# Editing a nanobody against a PTS sugar transporter subunit IIA

The target was PTS sugar transporter subunit IIA from an unclassified Luteococcus, possibly a single domain of it. All structures and binding changes here are computed predictions, not observations.

Target sequence: MSTVQAPVAGTVRALPGVSDPVFAAEMVGSGAAVEPRPEKQQVTSPMDGTLVKVLPHAFIVHDGTAGVLVHIGINTVTLRGEGFDVLVEEKQQVTAGQPVVGWEPQVAVDHEMDTVVLVCQMETAPGAITPEGVDTEVEQGDPLFTTV

Starting nanobody (VHH): QVQLVESGGGLVQAGGSLRLSCAASGRTDSLWYMGWFRQAPGKEREFVAAINTVLGSTYYADSVKGRFTISRDNAKNTVYLQMNSLKPEDTAVYYCAASDSVSAIIRKVSGYDYWGQGTQVTVSS

The predicted pose of the binder on its target:
């Protein structure tokens, strides 16, 4: 079990309220969402592990038993990396709080995309995770949930 | 983009085995899922199996569980479908599919962005 930290500061939301119906149904996995602040920022790793996948808009960190997806915005794959600056290499070891992707949320906003940051333990059943502090503010690095 | 090429189809007697291959080329590093669908004459295309290309997790339709195995060659961007204990109702065109969306609905045709041309599997009684 690992503590999953907020990869961005913002307002914590439960997944069922997000605009993508697959994430909202927790079909990718259970977890939390964070509505980020609007400024250019760095998205950090939510836990220690290996970056088993790195894309401009999404990455997975794996601690040996759990894979946690950080997905930056909704439909942002279609930006083809615009607004993102990858700071790491795939397969790299990282620690919780380490910067992974530089991000300019305004690019997504200009394309009318939702900027919510999704944090899911992949392949967990709907409802498996109860996020901490739904509808409250978190700072980057604050606990969101514990892996199951 | 991504191109998918299936191979390995053919005629086989009931109870026999076949192994299908799907080679992916192009921008394969963006893929999250690869899978197999099939379409029998007069029927809609249906899900058979899928694999998460990052985590290696596998998913199967109930009708094929225990008989079919999906696997991936990490080095070649190739996915295999080992089909054992084949039945006449497995007769279909088998399609390889791939998705670059982590939130793909993996059991539905709509979850996949890229498709192969299909390979015929015919199981005689």
């Amino acid at each position: 079990m690992s503590t999953v930290q907020a990869p961005v500061a913002g307002t914590v939301r439960a997944l069922p309220g997000v605009s993508d119906p697959v994430f909202a149904a927790e079909m990718v996995g259970s977890g939390a969402a964070v509505e980020p602040r609007p400024e250019k920022q760095q998205v950090t790793s939510p836990m220690d592990g290996t970056l088993v996948k790195v894309l401009p808009h999404a990455f997975i960190v794996h601690d040996g038993t759990a894979g946690v997806l950080v997905h930056i915005g909704i439909n942002t794959v279609t930006l083809r990396g615009e607004g993102f600056d990858v700071l790491v290499e795939e397969k790299q070891q990282v620690t919780a709080g380490q910067p992974v992707v530089g991000w300019e949320p305004q690019v997504a906003v200009d394309h009318e995309m939702d900027t919510v940051v999704l944090v899911c333990q992949m392949e967990t059943a709907p409802g498996a995770i109860t996020p901490e502090g739904v509808d409250t503010e978190v700072e980057q690095g604050d606990p969101l949930f514990t892996t199951v | 983009q991504v191109q998918l090429v299936e191979s390995g189809g053919g005629l086989v007697q009931a109870g026999g085995s076949l192994r299908l291959s799907c080679a992916a080329s192009g921008r394969t590093d963006s893929l999250w899922y690869m899978g197999w669908f099939r379409q029998a004459p007069g029927k809609e295309r249906e899900f058979v199996a899928a694999i998460n290309t990052v985590l290696g997790s596998t998913y199967y339709a109930d009708s094929v569980k225990g008989r079919f195995t999906i696997s991936r060659d990490n080095a070649k961007n190739t996915v295999y479908l080992q089909m054992n204990s084949l039945k006449p109702e497995d007769t279909a065109v088998y399609y390889c599919a791939a998705s670059d969306s982590v939130s793909a609905i993996i059991r539905k045709v709509s979850g996949y962005d890229y498709w192969g041309q299909g390979t015929q599997v015919t199981v005689s009684s």

Residues are numbered sequentially along each chain, not by an antibody scheme.

The starting design engaged the target with all three CDRs. In CDR1, D29 made a backbone hydrogen bond to target K53, and W32 lay against the target's strand residues K53, L55 and I60. In CDR2, V54 met target V52 and K53, binder L55 rested on target M122 and E123, and S57 and Y59 hydrogen-bonded to E123. In CDR3, V102 touched target L69, S103 met the target's helical V22 and F23, and I105 leaned on V22. This design was the first baseline, meaning the best design so far.

## 1. L55Y

Under L55Y in the binder's CDR2, predicted binding was about the same. Tyrosine rested on target M122 and E123 as leucine had, and binder V102 picked up target F23. The ring apparently fitted but offered no advantage, so the baseline kept leucine.

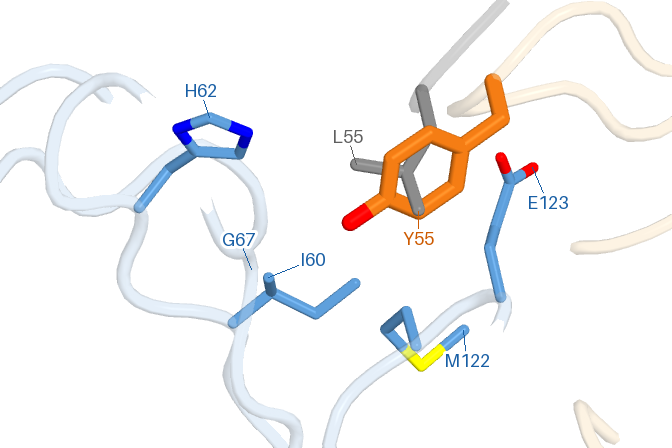
L55Y near target I60, H62, M122 and E123, with the old side chain gray, the new one orange and target residues blue. Dashes in these pictures mark polar contacts in a single prediction; the text goes by what most predictions agree on, which may be fewer bonds.

## 2. S30W

With S30W engineered into CDR1, the target was predicted to find the binder a far tighter partner. Serine had made no steady contact, whereas tryptophan spread across target L55, P56, H57, V77 and R80. Binder D100 also gained contact with V77 and a salt bridge to R80, and V102 reached target F23. The broad indole probably covered a partly nonpolar patch that serine had left open. This design became the baseline.

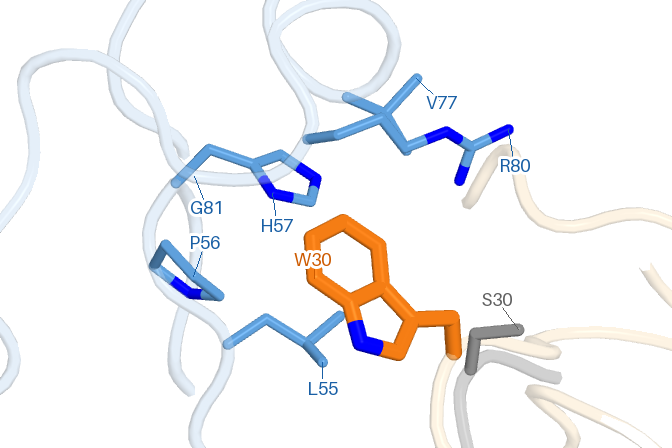
S30W beside target L55, P56, H57, V77 and R80.

## 3. D29S and S103Y

Per the model, binding after D29S in CDR1 and S103Y in CDR3 moved sharply downward. S29 kept the backbone bond to target K53, and binder L31 added another. In the baseline, S103 hydrogen-bonded to target D20. Tyrosine lost that bond, stayed on V22 and F23, and reached target H71 and N75, hydrogen-bonding to the latter. Binder D100 left target V77.

Trading D20 for a bulky reach elsewhere may have been costly, but the pairing prevented blaming either edit alone. Neither was kept.

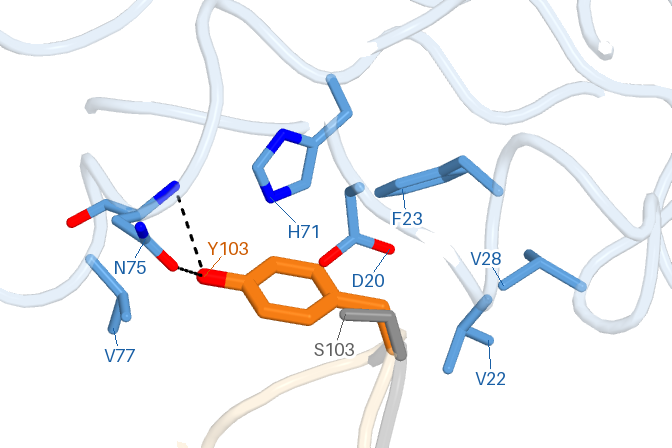
S103Y among target D20, V22, F23, H71 and N75.

## 4. W30S and D100E

Next came W30S in CDR1 with D100E in CDR3, which greatly hurt predicted binding. Serine only grazed target K53 and L55, giving up the patch that tryptophan had covered. E100 preserved the salt bridge to target R80 but lost V77. Given design 2, removing the indole was the likely main cause, although D100E was not tested separately. The baseline stood.

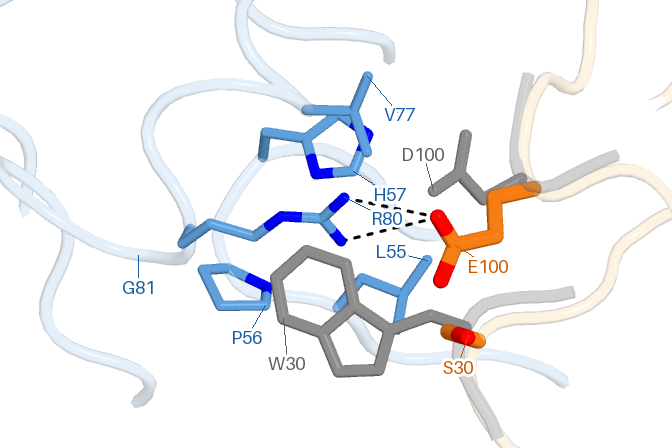
W30S and D100E near target L55, P56, H57, V77 and R80.

## 5. S103N

Under S103N in CDR3, modelled binding was better. Like serine, asparagine hydrogen-bonded to target D20 and lay against V22 and F23, while binder V102 lost F23. The contacts alone did not explain the gain. Possibly the slightly longer amide reached the carboxylate with better geometry. N103 joined W30 in the baseline.

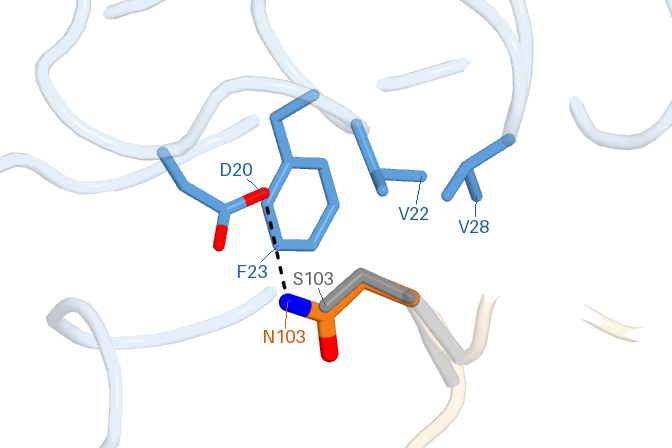
S103N beside target D20, V22, F23 and V28.

## 6. V54E

With V54E built into CDR2, the binder was expected to be a looser partner. Glutamate touched target K53 as valine had, but formed no salt bridge with it. Binder L31 gained a backbone bond to K53. A carboxylate may have paid to shed water here without finding a compensating partner. Valine stayed.

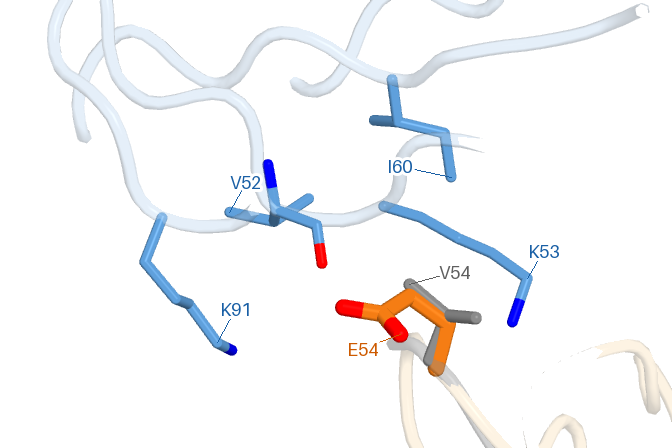
V54E near target V52, K53, I60 and K91.

## 7. N103H

Computed binding after N103H in CDR3 fell far below the baseline. Histidine kept the hydrogen bond to target D20 and the contacts with V22 and F23, and also pressed against D20. That bond was evidently not sufficient. A rigid ring may have crowded a site better suited to serine or asparagine, which would also fit the tyrosine in design 3. Asparagine was retained.

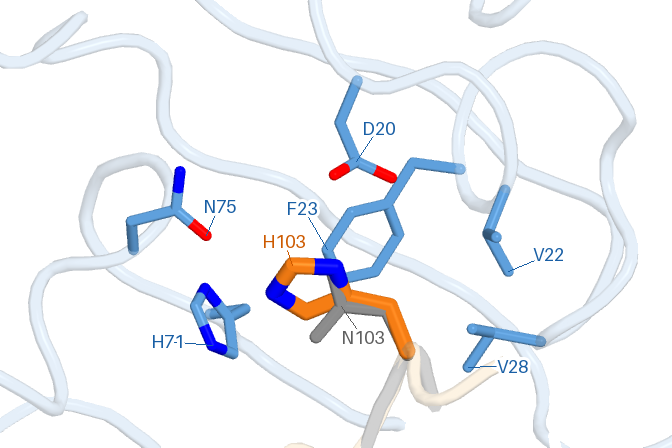
N103H among target D20, V22, F23, H71 and N75.

## 8. N52L and Y114H

This design paired N52L in CDR2 with Y114H in CDR3, and it helped predicted binding. N52 had brushed target M122 and E123, and leucine brushed only M122. Y114 had skimmed target R80, and histidine made no steady contact.

The gains lay in CDR1, where binder L31 formed a backbone bond to target K53 and W32 added target A58 and L69. The benefit may therefore have been indirect, through how the loops settled, and neither edit could be credited alone. Both entered the baseline.

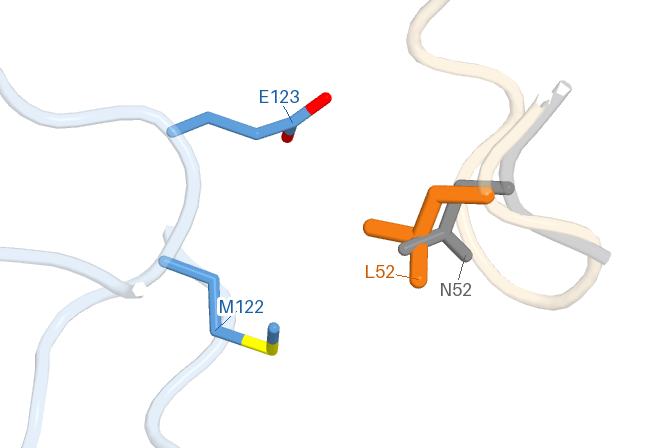
N52L beside target M122 and E123.

## 9. L55I and S101G

Under L55I in CDR2 and S101G in CDR3, predicted binding was far worse. Binder L55 had rested on target M122 and E123, and S101 had lightly touched target V77. The variant could not be placed reliably, so its contacts were unknown. Isoleucine branches closer to the backbone and glycine loosens a loop, and either might have disturbed the fit. Both were dropped.

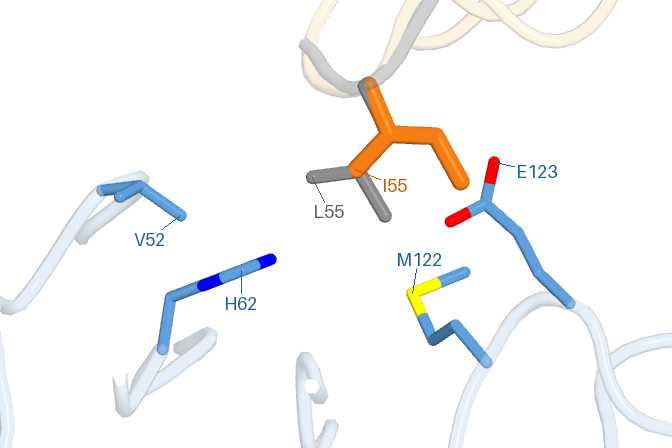
L55I laid onto the earlier design's pose, near target V52, H62, M122 and E123.

## 10. L55N

With L55N alone in CDR2, the binder was predicted to be a much looser partner. Leucine's contacts with target M122 and E123 gave way to an uncertain binding arrangement. Since tyrosine had been tolerated, this position probably needed a sizeable nonpolar surface against the methionine, which a small amide could not supply. The baseline was unchanged.

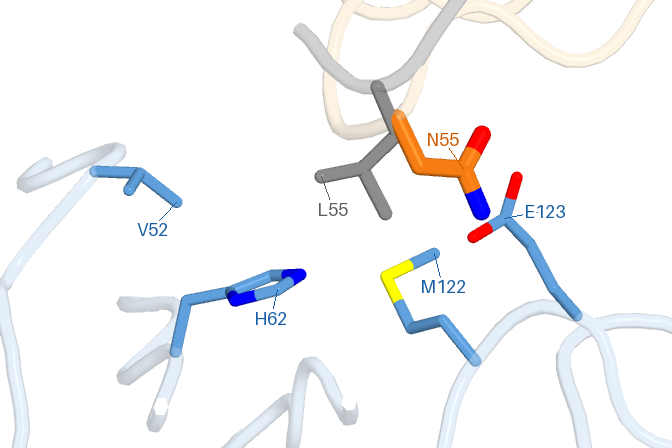
L55N laid onto the earlier design's pose, near target V52, H62, M122 and E123.

## 11. D29T

Per the model, binding after D29T in CDR1 moved neither clearly up nor down. Threonine preserved the backbone hydrogen bond to target K53. A main-chain bond can survive a side-chain swap, and the aspartate's charge seemed dispensable. With no gain, D29 stayed.

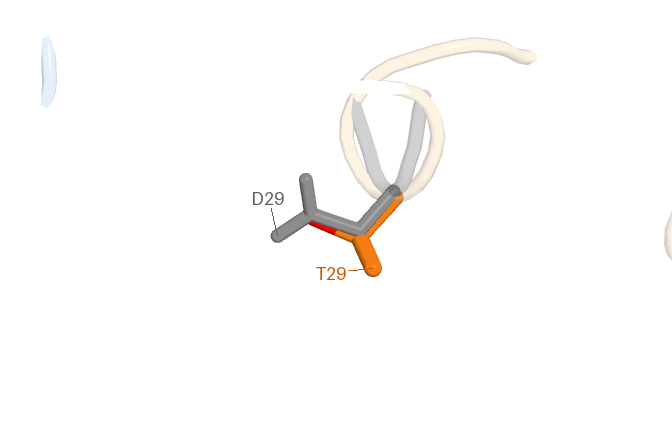
D29T, with no target residue close enough to be drawn.

## 12. I105V

The next edit, I105V in CDR3, left predicted binding essentially unchanged. Isoleucine had leaned on target V22, and the shorter valine only just reached it. That hydrophobic contact therefore seemed to contribute little. The baseline kept isoleucine.

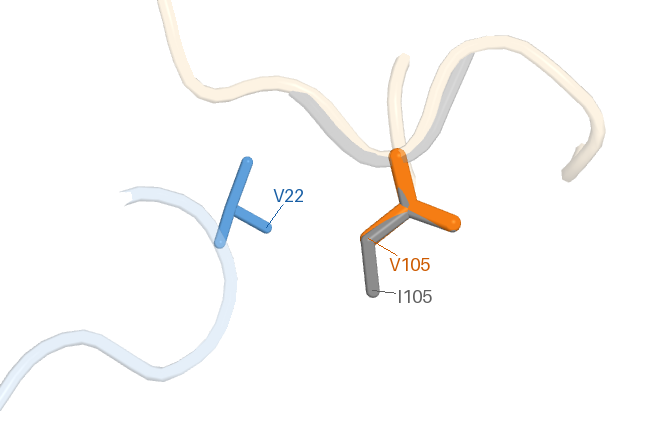
I105V beside target V22.

## 13. D29L

Under D29L in CDR1, computed binding was far worse. Leucine lost the backbone bond to target K53 and made no steady contact, although binder L52 settled against target M122. Aspartate, serine and threonine had all kept that bond, so a small polar residue may support the loop shape that presents it. The edit was discarded.

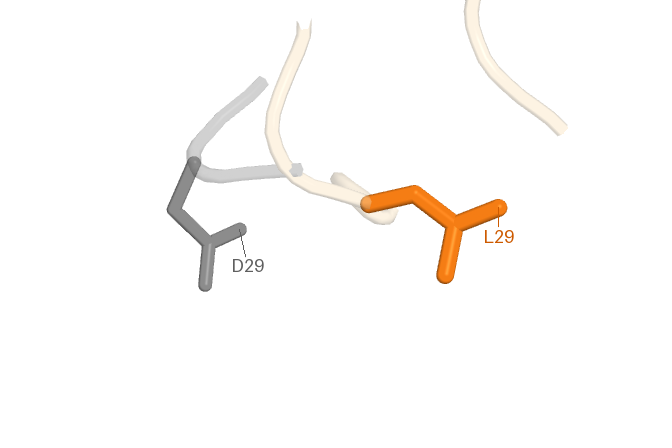
D29L with the old binder laid onto the new pose and no target residue close enough to be drawn.

## 14. S57L

With S57L introduced into CDR2, the binder was expected to hold the target about as tightly as before. Serine's hydrogen bond to target E123 became a packing contact, and binder L55 lost its own contact with E123. Either the changes offset each other or the bond was worth little. Serine remained.

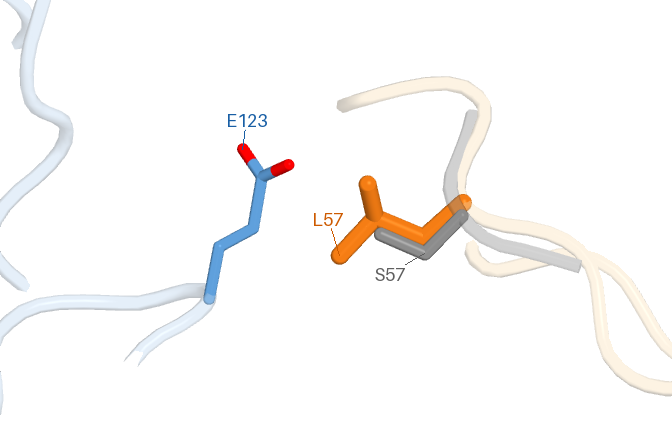
S57L beside target E123.

## 15. D100L and I105M

Modelled binding after D100L and I105M, both in CDR3, stayed roughly level. In this baseline D100 only grazed target V77, with no steady salt bridge to R80, and leucine grazed V77 too. Methionine took over isoleucine's contact with target V22. Both positions looked permissive, though opposing effects could not be excluded. Neither edit was carried forward.

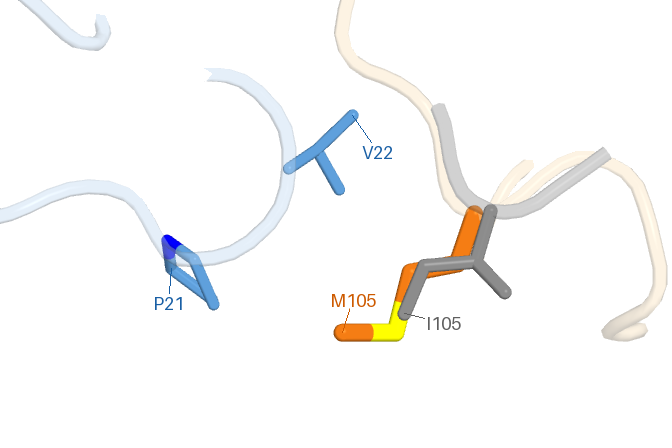
I105M near target P21 and V22.

## 16. S101R

Here the edit was S101R in CDR3, and it made no clear difference to predicted binding. Arginine, like serine, touched target V77 only lightly and formed no salt bridge. Its extra length probably pointed into solvent. The baseline stood.

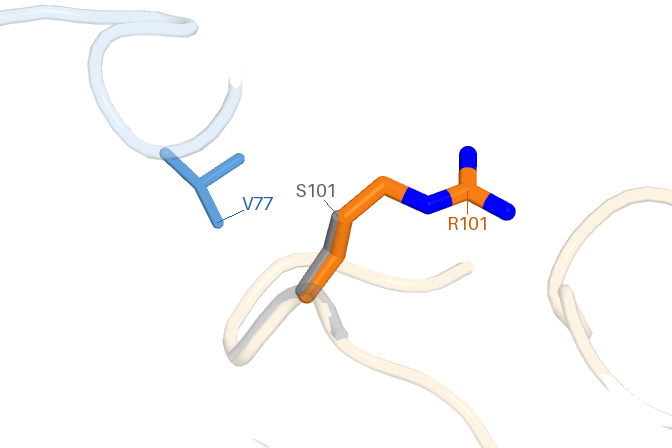
S101R near target V77.

## The best design and what the target favors

The best was design 8, carrying S30W, N52L, S103N and Y114H. It was predicted to bind far better than the start, with a confidently modelled interface.

Final sequence: QVQLVESGGGLVQAGGSLRLSCAASGRTDWLWYMGWFRQAPGKEREFVAAILTVLGSTYYADSVKGRFTISRDNAKNTVYLQMNSLKPEDTAVYYCAASDSVNAIIRKVSGYDHWGQGTQVTVSS

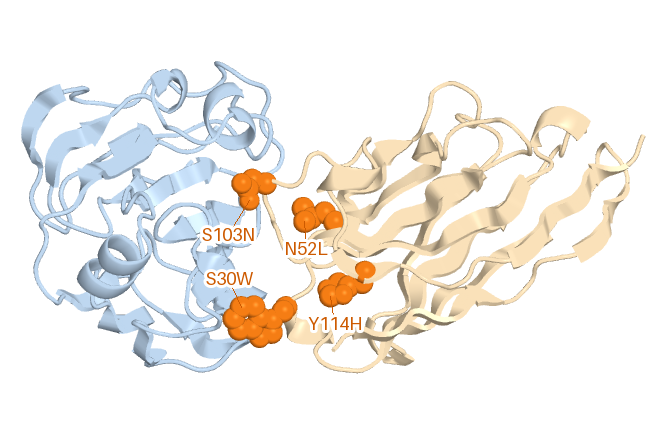
The whole final complex, with the target pale blue, the binder pale orange and side chains that differ from the start as orange spheres.

The predictions favor a broad aromatic surface in CDR1. Binder W30 over target L55, P56, H57, V77 and R80 gave the largest gain. W32, never varied, lies beside it on target K53, L55, A58, I60 and L69. Binder positions 29 and 31 make backbone bonds to target K53, and position 29 does best with a small polar residue such as aspartate or threonine.

In CDR2, they favor leucine or tyrosine at binder position 55 against target M122 and E123, and valine over glutamate at 54. In CDR3, position 103 prefers a compact hydrogen-bond donor, asparagine above serine, to meet target D20 beside V22 and F23. L52 and H114 are supported only as a pair. Binder positions 57, 100, 101 and 105 accepted substitutions without gain, though glycine at 101 remains suspect.

The predictions argue against shrinking W30, and against leucine at 29, a negative charge at 54, asparagine at 55 or a ring at 103.